# Reshaping a minibinder's interface with a zinc-dependent hydrolase

The target, a Zn-dependent hydrolase of the beta-lactamase fold-like protein: MTNLTPTGLRVTWYGHAAFKLEGSGHRVILDPYRSPDSGGYEPIDDSADVVVVSHENDRYHSHLGQIRPPFTVLRGLEFPPDGVEFGGVRFHAQRVFESPARRPEEAVTILDFTLGGVRVLFLGDLGHPLEPDQLAGLRGCDLALVPAGGPPTLALEDLRDLLVELKPRHVVPMHYLTPRINLKLQPLDVFLSLVRPLGWPIRHANGPSLIVPAPETNATSSTPPEIHILTHLR

The starting design, an 80-residue minibinder: VREATAERASHGRLRVRLRDDDDDSARFLIVYEDDVDDRDRDLRVYIDGRPRWVRVRRSDDPDSFRVRYRGRTYRVRILR

Co-folded model of the target and the binder:
């Protein structure tokens, strides 16, 4: 375990879309699922200072009952335009939809925040391509957590095209078929087959965690995005 | 009790249409069919432009269930 420093981010994947992010002395849990109703994932059964949910879906994305209290809850769909501050971290939420039909009841958010000097985009259940002005505001993030299981989330070809536009330094796929999910999602290999021709390094962490360093202040990086395959912790 | 309908969507979801007096203000919410059982279940859903609480419960009719929202009870029929 790395020491808590002002730079760098530890990313742990519980499974599905659920993550723990640790940096700058803060512990954040994103989009906790409900066990066993989401399938075979074990209960998260962990603690955090704050739980941030991209949208309201108790079964797969917003179940607080298996996170050990106390914690603060931030709900992306309730964020004002300027975001919400917790513990010196400002969390932003971009309103998007879980499907191309853009039905109001399918509203979800892209979460956007910096922790440990690492700018994180959590794409969540984004279900449609982004408009050019949305893309412009999101380019160049340090870490993108992306739904790589296809519908009901973004079609995998559109996800590939989005990643080419966003050019995140690090990509972690989530929300894809594993033995532990009870949704009919695409397996990871479908996503990988679409991005492999891009020539981006694909690295297997061989575990549920990744350390993402903060970018150097004077870096003008032209290195391609790196894709990191984690195993689910639960 | 008011009448409403739901259609099945992908991945076990029900898209519920709550019938209002005003058709152009149709109100929709999404729940998982497997979350509707013999006990009341409170779910936070996105409806009327924000996250809100609803209560769902199976009815005696296997093709329907009940939704309680903002003091009103709806009998939701699942469409074929």
């Amino acid at each position: 375990m790395t020491n808590l420093t002002p730079t760098g981010l530890r990313v742990t994947w519980y499974g599905h879309a659920a993550f723990k992010l640790e940096g700058s002395g803060h512990r954040v849990i994103l989009d906790p699922y409900r066990s066993p109703d989401s399938g075979g994932y074990e209960p998260i059964d962990d603690s955090a200072d704050v739980v941030v949910v991209s949208h309201e879906n108790d079964r797969y994305h917003s179940h607080l009952g298996q996170i050990r209290p106390p914690f603060t809850v931030l709900r992306g769909l309730e964020f004002p335009p300027d975001g919400v501050e917790f513990g010196g971290v400002r969390f932003h939420a971009q309103r998007v939809f879980e499907s191309p039909a853009r039905r109001p009841e399918e509203a979800v958010t892209i979460l956007d925040f910096t922790l440990g000097g690492v700018r994180v985009l959590f794409l969540g259940d984004l279900g449609h391509p982004l408009e050019p002005d949305q893309l412009a505001g999101l380019r160049g993030c340090d870490l993108a957590l992306v739904p790589a299981g296809g519908p009901p989330t973004l079609a995998l070809e559109d996800l590939r095209d989005l990643l080419v536009e966003l050019k995140p330094r690090h990509v972690v796929p989530m929300h894809y078929l594993t033995p532990r999910i009870n949704l009919k999602l695409q397996p990871l290999d479908v996503f990988l087959s679409l991005v492999r021709p891009l020539g981006w390094p694909i690295r297997h962490a061989n575990g549920p965690s990744l350390i993402v360093p903060a970018p150097e202040t004077n870096a003008t990086s032209s290195t391609p995005p790196e894709i990191h395959i984690l195993t689910h912790l639960r | 009790v008011r009448e409403a309908t739901a259609e099945r969507a992908s991945h076990g979801r029900l898209r519920v249409r709550l019938r209002d007096d005003d058709d152009d203000s149709a109100r929709f919410l999404i729940v998982y069919e497997d979350d509707v059982d013999d006990r009341d279940r409170d779910l936070r859903v996105y409806i009327d432009g924000r996250p809100r609480w609803v209560r769902v419960r199976r009815s005696d009719d296997p093709d329907s269930f009940r939704v309680r929202y903002r003091g009103r009870t709806y009998r939701v029929r699942i469409l074929r």

The site consists mostly of loops and is rich in charge. The target's Arg34, Asn57, Arg59 and Tyr60 meet the binder's Tyr32 and Asp35, while its loop around Glu105 lies against several binder strands. Nearby, the target's Glu56, Arg75 and helical Leu77 and Glu78 receive the binder's Arg44 and Pro51.

All structures and binding effects here come from computation, not experiment. Each mutant is compared with the parent, the best design up to that point.

## 1. Ser10Asp

Ser10Asp is predicted to strengthen binding. The serine, on the binder's first strand, only grazes the target's Pro152, and the aspartate makes no lasting contact. Elsewhere, the binder's His11 loses a hydrogen bond to the backbone of target Lys184, and its Arg44 loses a salt bridge to target Glu56. These changes do not explain the gain. This mutant becomes the parent.

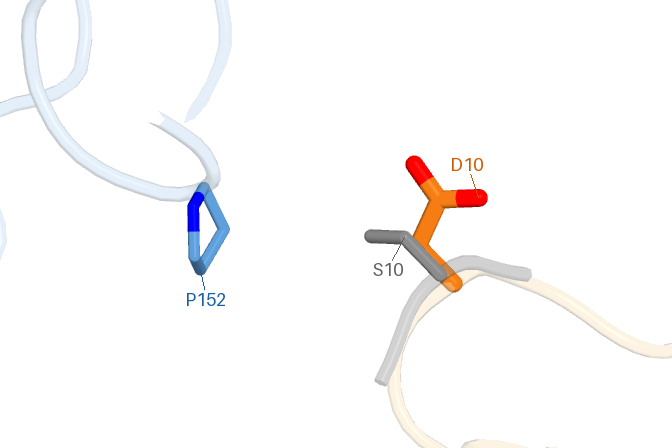
Ser10Asp near the target's Pro152, with the old side chain in gray, the new one in orange and target residues in blue. The close-ups each come from a single predicted structure, whose polar contacts are dashed; some don't hold up in repeat predictions, and the text doesn't count them.

## 2. Tyr46Asn

On the fourth strand, Tyr46Asn is predicted to be helpful. The tyrosine rests against the target's Leu77, Pro104 and Ala107. Asparagine touches Leu77 and Glu105 and hydrogen-bonds to the backbone of Pro104, Glu105 and Ala107. The backbone of the binder's Gly49 also gains a hydrogen bond to target Arg95, although binder Arg50 now sits near that same positive charge. A smaller side chain probably lets the strand settle more snugly against the target loop. Asn46 is carried forward.

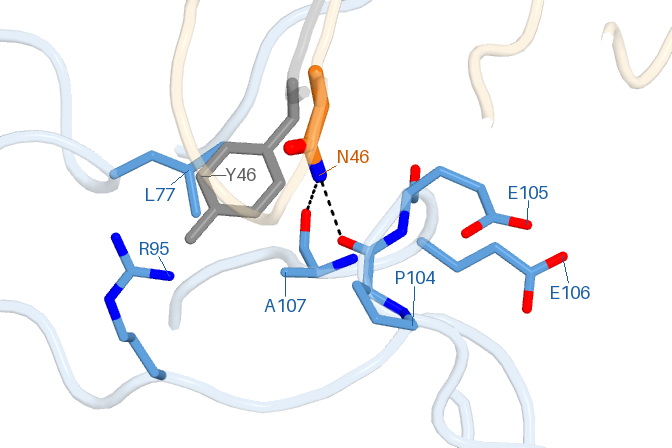
Tyr46Asn among the target's Leu77, Arg95, Pro104, Glu105 and Ala107.

## 3. Leu29Thr + Gly49Leu

Together, Leu29Thr + Gly49Leu are predicted to weaken binding severely, and the mutant cannot be placed reliably on the target. In the parent, Leu29 on the third strand just brushes target Glu105, while Gly49, in a loop, uses its backbone to hydrogen-bond with target Arg95 and Pro104. Glycine allows tight turns and close approaches that leucine may prevent, but either substitution could be responsible. The parent stays.

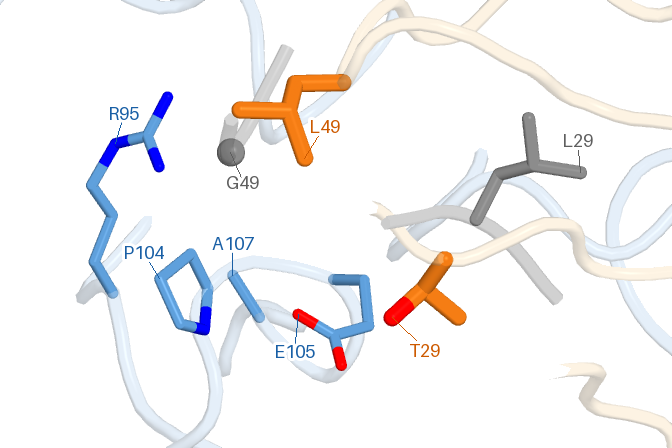
Gly49Leu and Leu29Thr, laid onto the parent's pose, near the target's Arg95, Pro104, Glu105 and Ala107.

## 4. Tyr32Ser + Asn46Lys

The pair Tyr32Ser + Asn46Lys is predicted to be very harmful. Tyr32, on the third strand, hydrogen-bonds to the target's Asn57 and lies against Asn57, Arg59 and Tyr60, whereas serine scarcely reaches Arg59. Lys46 adds a salt bridge to target Glu98 and touches His55 and Glu56, but of the asparagine's backbone hydrogen bonds it retains only the one to Ala107. The new salt bridge does not rescue the pair, and neither substitution is kept.

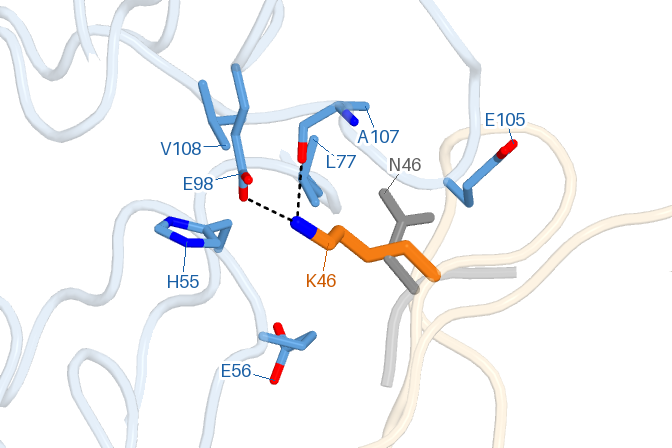
Asn46Lys with the target's His55, Glu56, Leu77, Glu98, Glu105 and Ala107.

## 5. His11Tyr

His11Tyr is predicted to be harmless, with no clear benefit. From its loop, the histidine touches the target's Pro152, Leu183 and Lys184. Tyrosine keeps Pro152 and Leu183, gives up Lys184 and hydrogen-bonds to the backbone of Pro151. Either ring seems able to cover this small nonpolar patch. His11 remains.

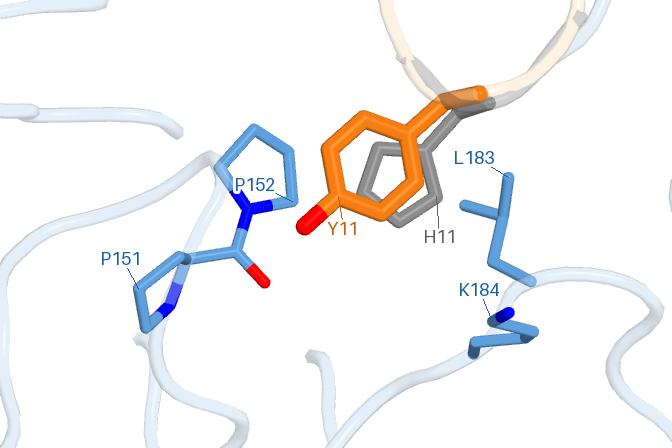
His11Tyr beside the target's Pro151, Pro152, Leu183 and Lys184.

## 6. Arg41Leu + Pro51Asn

Combining Arg41Leu + Pro51Asn is predicted to weaken binding greatly. Leucine removes a positive charge that the fourth strand holds near target Arg34, and makes no stable contact itself. On the fifth strand, Pro51 nestles against the target's Glu56, Arg75, Leu77 and Glu78. Asparagine hydrogen-bonds to both glutamates but leaves Arg75 and Leu77. The binder also shifts, and its Phe28 and Ile30 come away from target Glu105. The lost packing may outweigh the added polar contacts, though the two substitutions cannot be separated. Both are dropped.

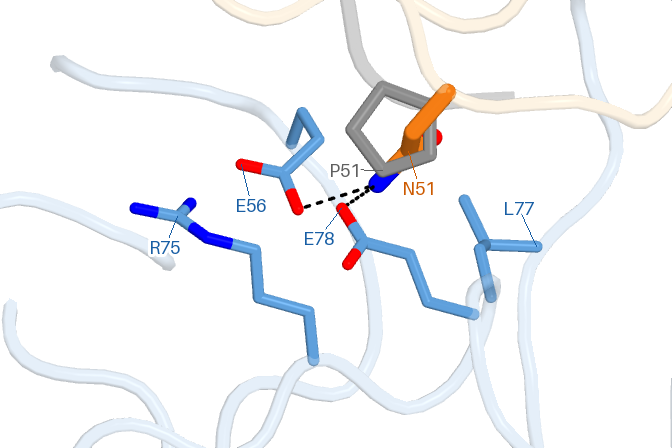
Pro51Asn against the target's Glu56, Arg75, Leu77 and Glu78.

## 7. Pro51Ile

Pro51Ile is predicted to be harmful. Isoleucine touches the same target residues as proline, but the binder's Asn46 loses contact with target Leu77, and its Asp48 comes near the like-charged target Glu105. Proline's compact ring restrains the backbone, so it may hold this region in a shape that other residues do not. The parent keeps Pro51.

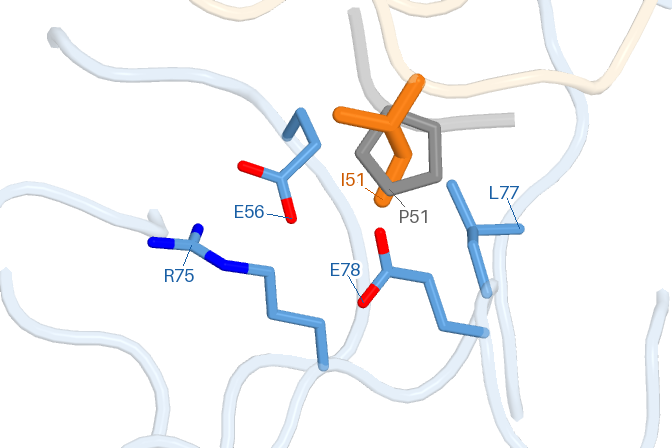
Pro51Ile against the target's Glu56, Arg75, Leu77 and Glu78.

## 8. Asp35Glu

Asp35Glu is predicted to weaken binding sharply. Both acids form salt bridges from a binder loop to the target's Arg34 and Arg59, but the longer glutamate also approaches the negative target Asp37. Although the binder's Asp34 gains a salt bridge to Arg59, its Tyr32 no longer lies against target Asn57, and its His11 leaves Pro152 and Lys184. The extra methylene probably disturbs a closely spaced arrangement: length can matter even when charge is conserved. Asp35 stays.

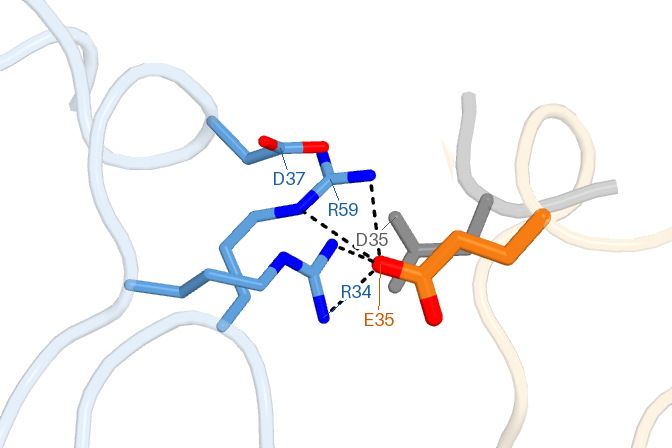
Asp35Glu near the target's Arg34, Asp37 and Arg59.

## 9. Tyr32Ile

Tyr32Ile is predicted to weaken binding. Isoleucine still touches the target's Arg59, but loses Tyr60 and both the packing and the hydrogen bond with Asn57. Nonpolar bulk alone appears unable to replace a long, flat ring tipped with a hydroxyl. The mutant is set aside.

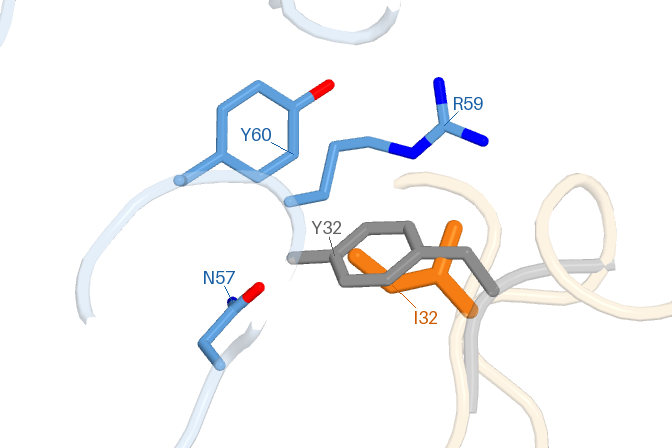
Tyr32Ile facing the target's Asn57, Arg59 and Tyr60.

## 10. Tyr32Asp

At the same position, Tyr32Asp is predicted to be harmful. Aspartate contacts the target's Arg59 and forms a salt bridge with it, but Asn57 and Tyr60 are again out of reach. Covering this stretch of target loop seems to be worth more than pairing with its charge. Tyr32 is retained.

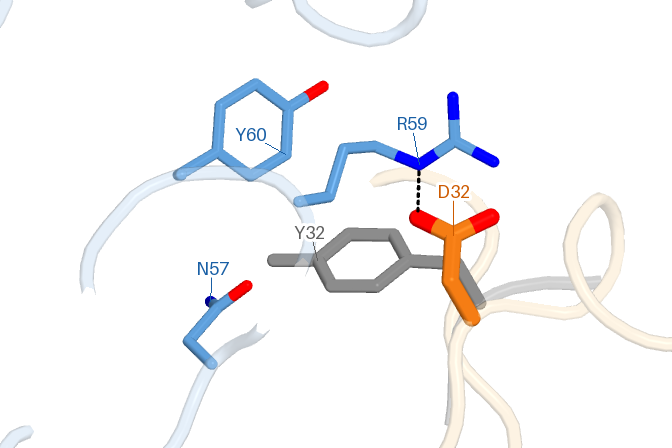
Tyr32Asp facing the target's Asn57, Arg59 and Tyr60.

## 11. Asn46Val

Asn46Val is predicted to leave binding about unchanged. Valine touches the target's Glu56 and Glu105, giving up Leu77 and the hydrogen bonds to the target backbone. The binder's Arg44 regains its salt bridge to Glu56, while its Pro51 loses target Arg75. Those hydrogen bonds are thus apparently replaceable, and the compact size that valine shares with asparagine may matter more. With no gain, the parent keeps Asn46.

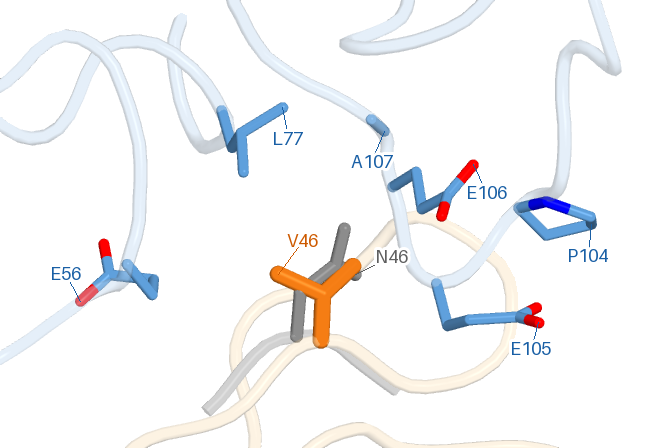
Asn46Val with the target's Glu56, Leu77, Pro104, Glu105 and Ala107.

## 12. Asp34Ala

In the binder's loop, Asp34Ala is predicted to be harmless. Aspartate and alanine alike only skim the target's Arg59. An acid near an arginine evidently need not contribute much, perhaps because the neighbouring Asp35 already supplies the salt bridge. The parent is unchanged.

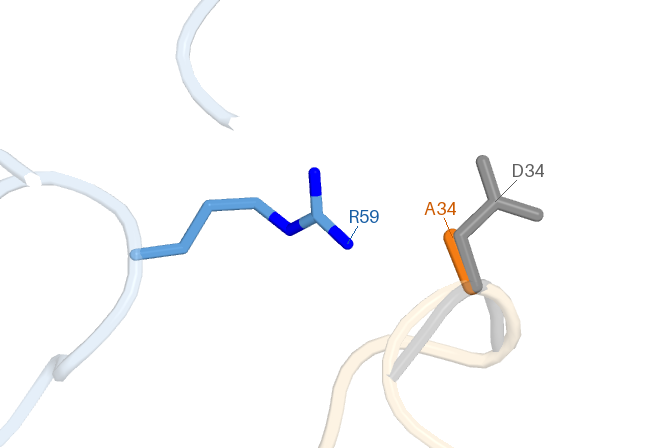
Asp34Ala near the target's Arg59.

## 13. Phe28Gln

Phe28Gln, on the third strand, is predicted to weaken binding. Both side chains lie against the target's Glu105, and the binder's Arg44 even recovers its salt bridge to target Glu56, so the contacts alone do not account for the loss. A rigid aromatic ring may cover the glutamate's aliphatic stem better than a flexible amide does. The substitution is discarded.

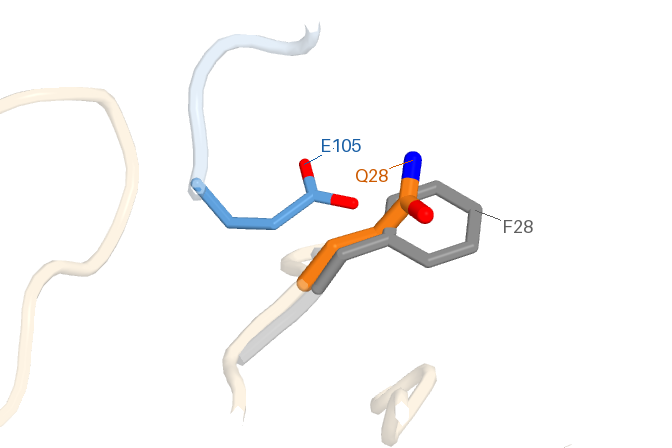
Phe28Gln beside the target's Glu105.

## 14. Arg15Tyr + Asn46His

Arg15Tyr + Asn46His is predicted to be highly harmful, leaving no dependable model of the complex. In the parent, Arg15 on the second strand forms a salt bridge with the target's Glu105 and lies along its Arg103, while Asn46 hydrogen-bonds to the same loop. Tyrosine removes the charge and histidine may crowd the loop, but their separate effects are unknown. Neither is carried forward.

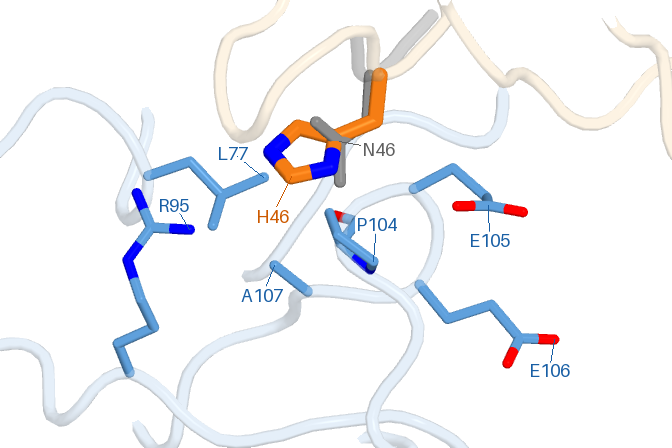
Asn46His with the target's Leu77, Arg95, Pro104, Glu105 and Ala107.

## 15. Arg15Trp

On its own, Arg15Trp is predicted to weaken binding. Tryptophan rests against the target's Arg103 and Glu105 and hydrogen-bonds to the latter. It removes the like-charge pairing with Arg103, but also the salt bridge to Glu105. That attraction seems to be worth more than the nearby repulsion costs. Arg15 stays.

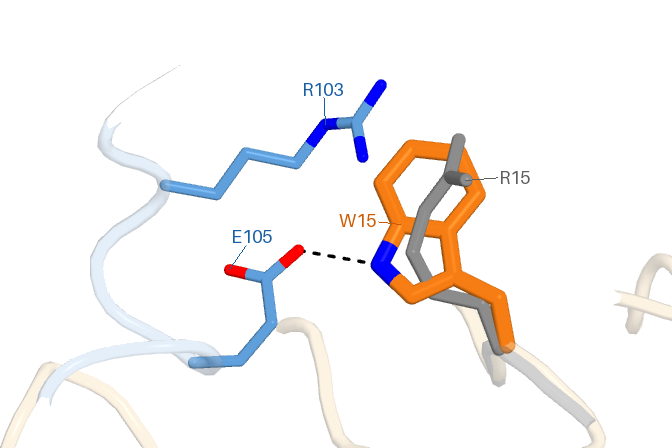
Arg15Trp beside the target's Arg103 and Glu105.

## 16. Phe28Tyr + Ile30Leu

Phe28Tyr + Ile30Leu, both on the third strand, are together predicted to strengthen binding. Tyr28 lies against the target's Glu105 as phenylalanine does. Leu30 also keeps Glu105, but loses the isoleucine's contact with Glu106. No new contact at either position explains the gain. The pair may simply fit around Glu105 better, and neither substitution can be credited alone. Both are kept.

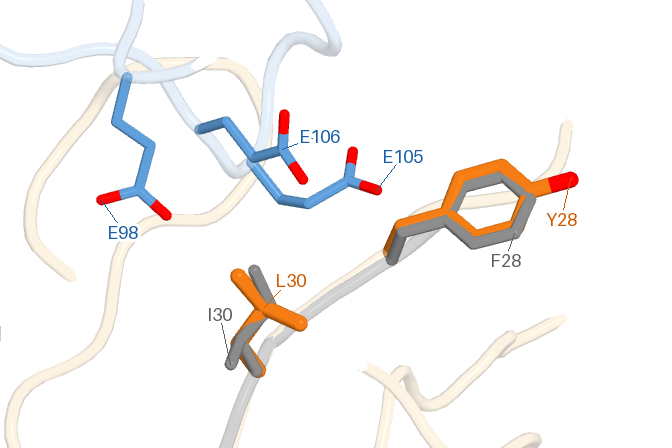
Ile30Leu and Phe28Tyr near the target's Glu98, Glu105 and Glu106.

## What this target wants from a binder

The best design carries Ser10Asp + Phe28Tyr + Ile30Leu + Tyr46Asn: VREATAERADHGRLRVRLRDDDDDSARYLLVYEDDVDDRDRDLRVNIDGRPRWVRVRRSDDPDSFRVRYRGRTYRVRILR

It is predicted to bind much more strongly than the starting design, and its interface is modelled with confidence.

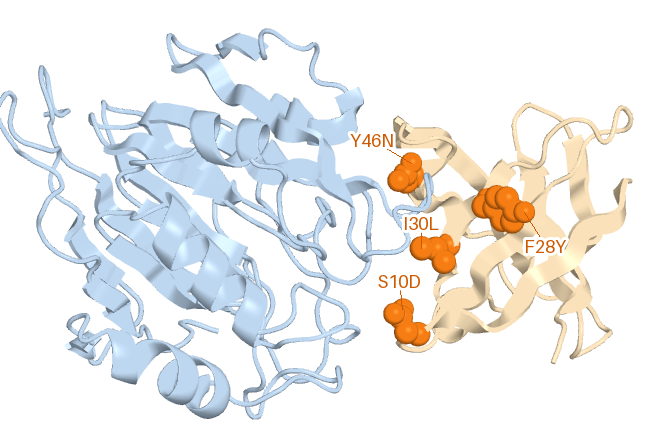
The whole final complex, with the target in pale blue, the binder in pale orange and the side chains that differ from the start as orange spheres.

Around the target's Glu105 loop, the predictions favor a mix of charge and close packing. The binder's Arg15 forms salt bridges with Glu105 and Glu106 in the final design, and its Arg13, never varied, pairs with Glu98. Position 28 does best with an aromatic ring, with Tyr28 and Leu30 favored as a pair. Position 46 suits a compact residue, asparagine or valine.

At the target's Arg34, Asn57, Arg59 and Tyr60, the predictions favor the reach and hydroxyl of binder Tyr32 and the short acid of Asp35. Against the target's Leu77 and Glu78, they favor Pro51, with the untested Arg44 supplying a salt bridge. Asp10 is also favored, for no evident reason, while binder positions 11 and 34 tolerate the substitutions tried.

The changes to avoid, by these predictions, are lengthening Asp35, shrinking Tyr32, replacing Pro51, making position 28 a polar amide and removing the charge of Arg15. Large side chains at positions 46 and 49 also deserve caution, although lysine and histidine at 46 and leucine at 49 appear only in paired substitutions. Throughout, an added hydrogen bond or salt bridge is a poor guide unless the surrounding fit is preserved.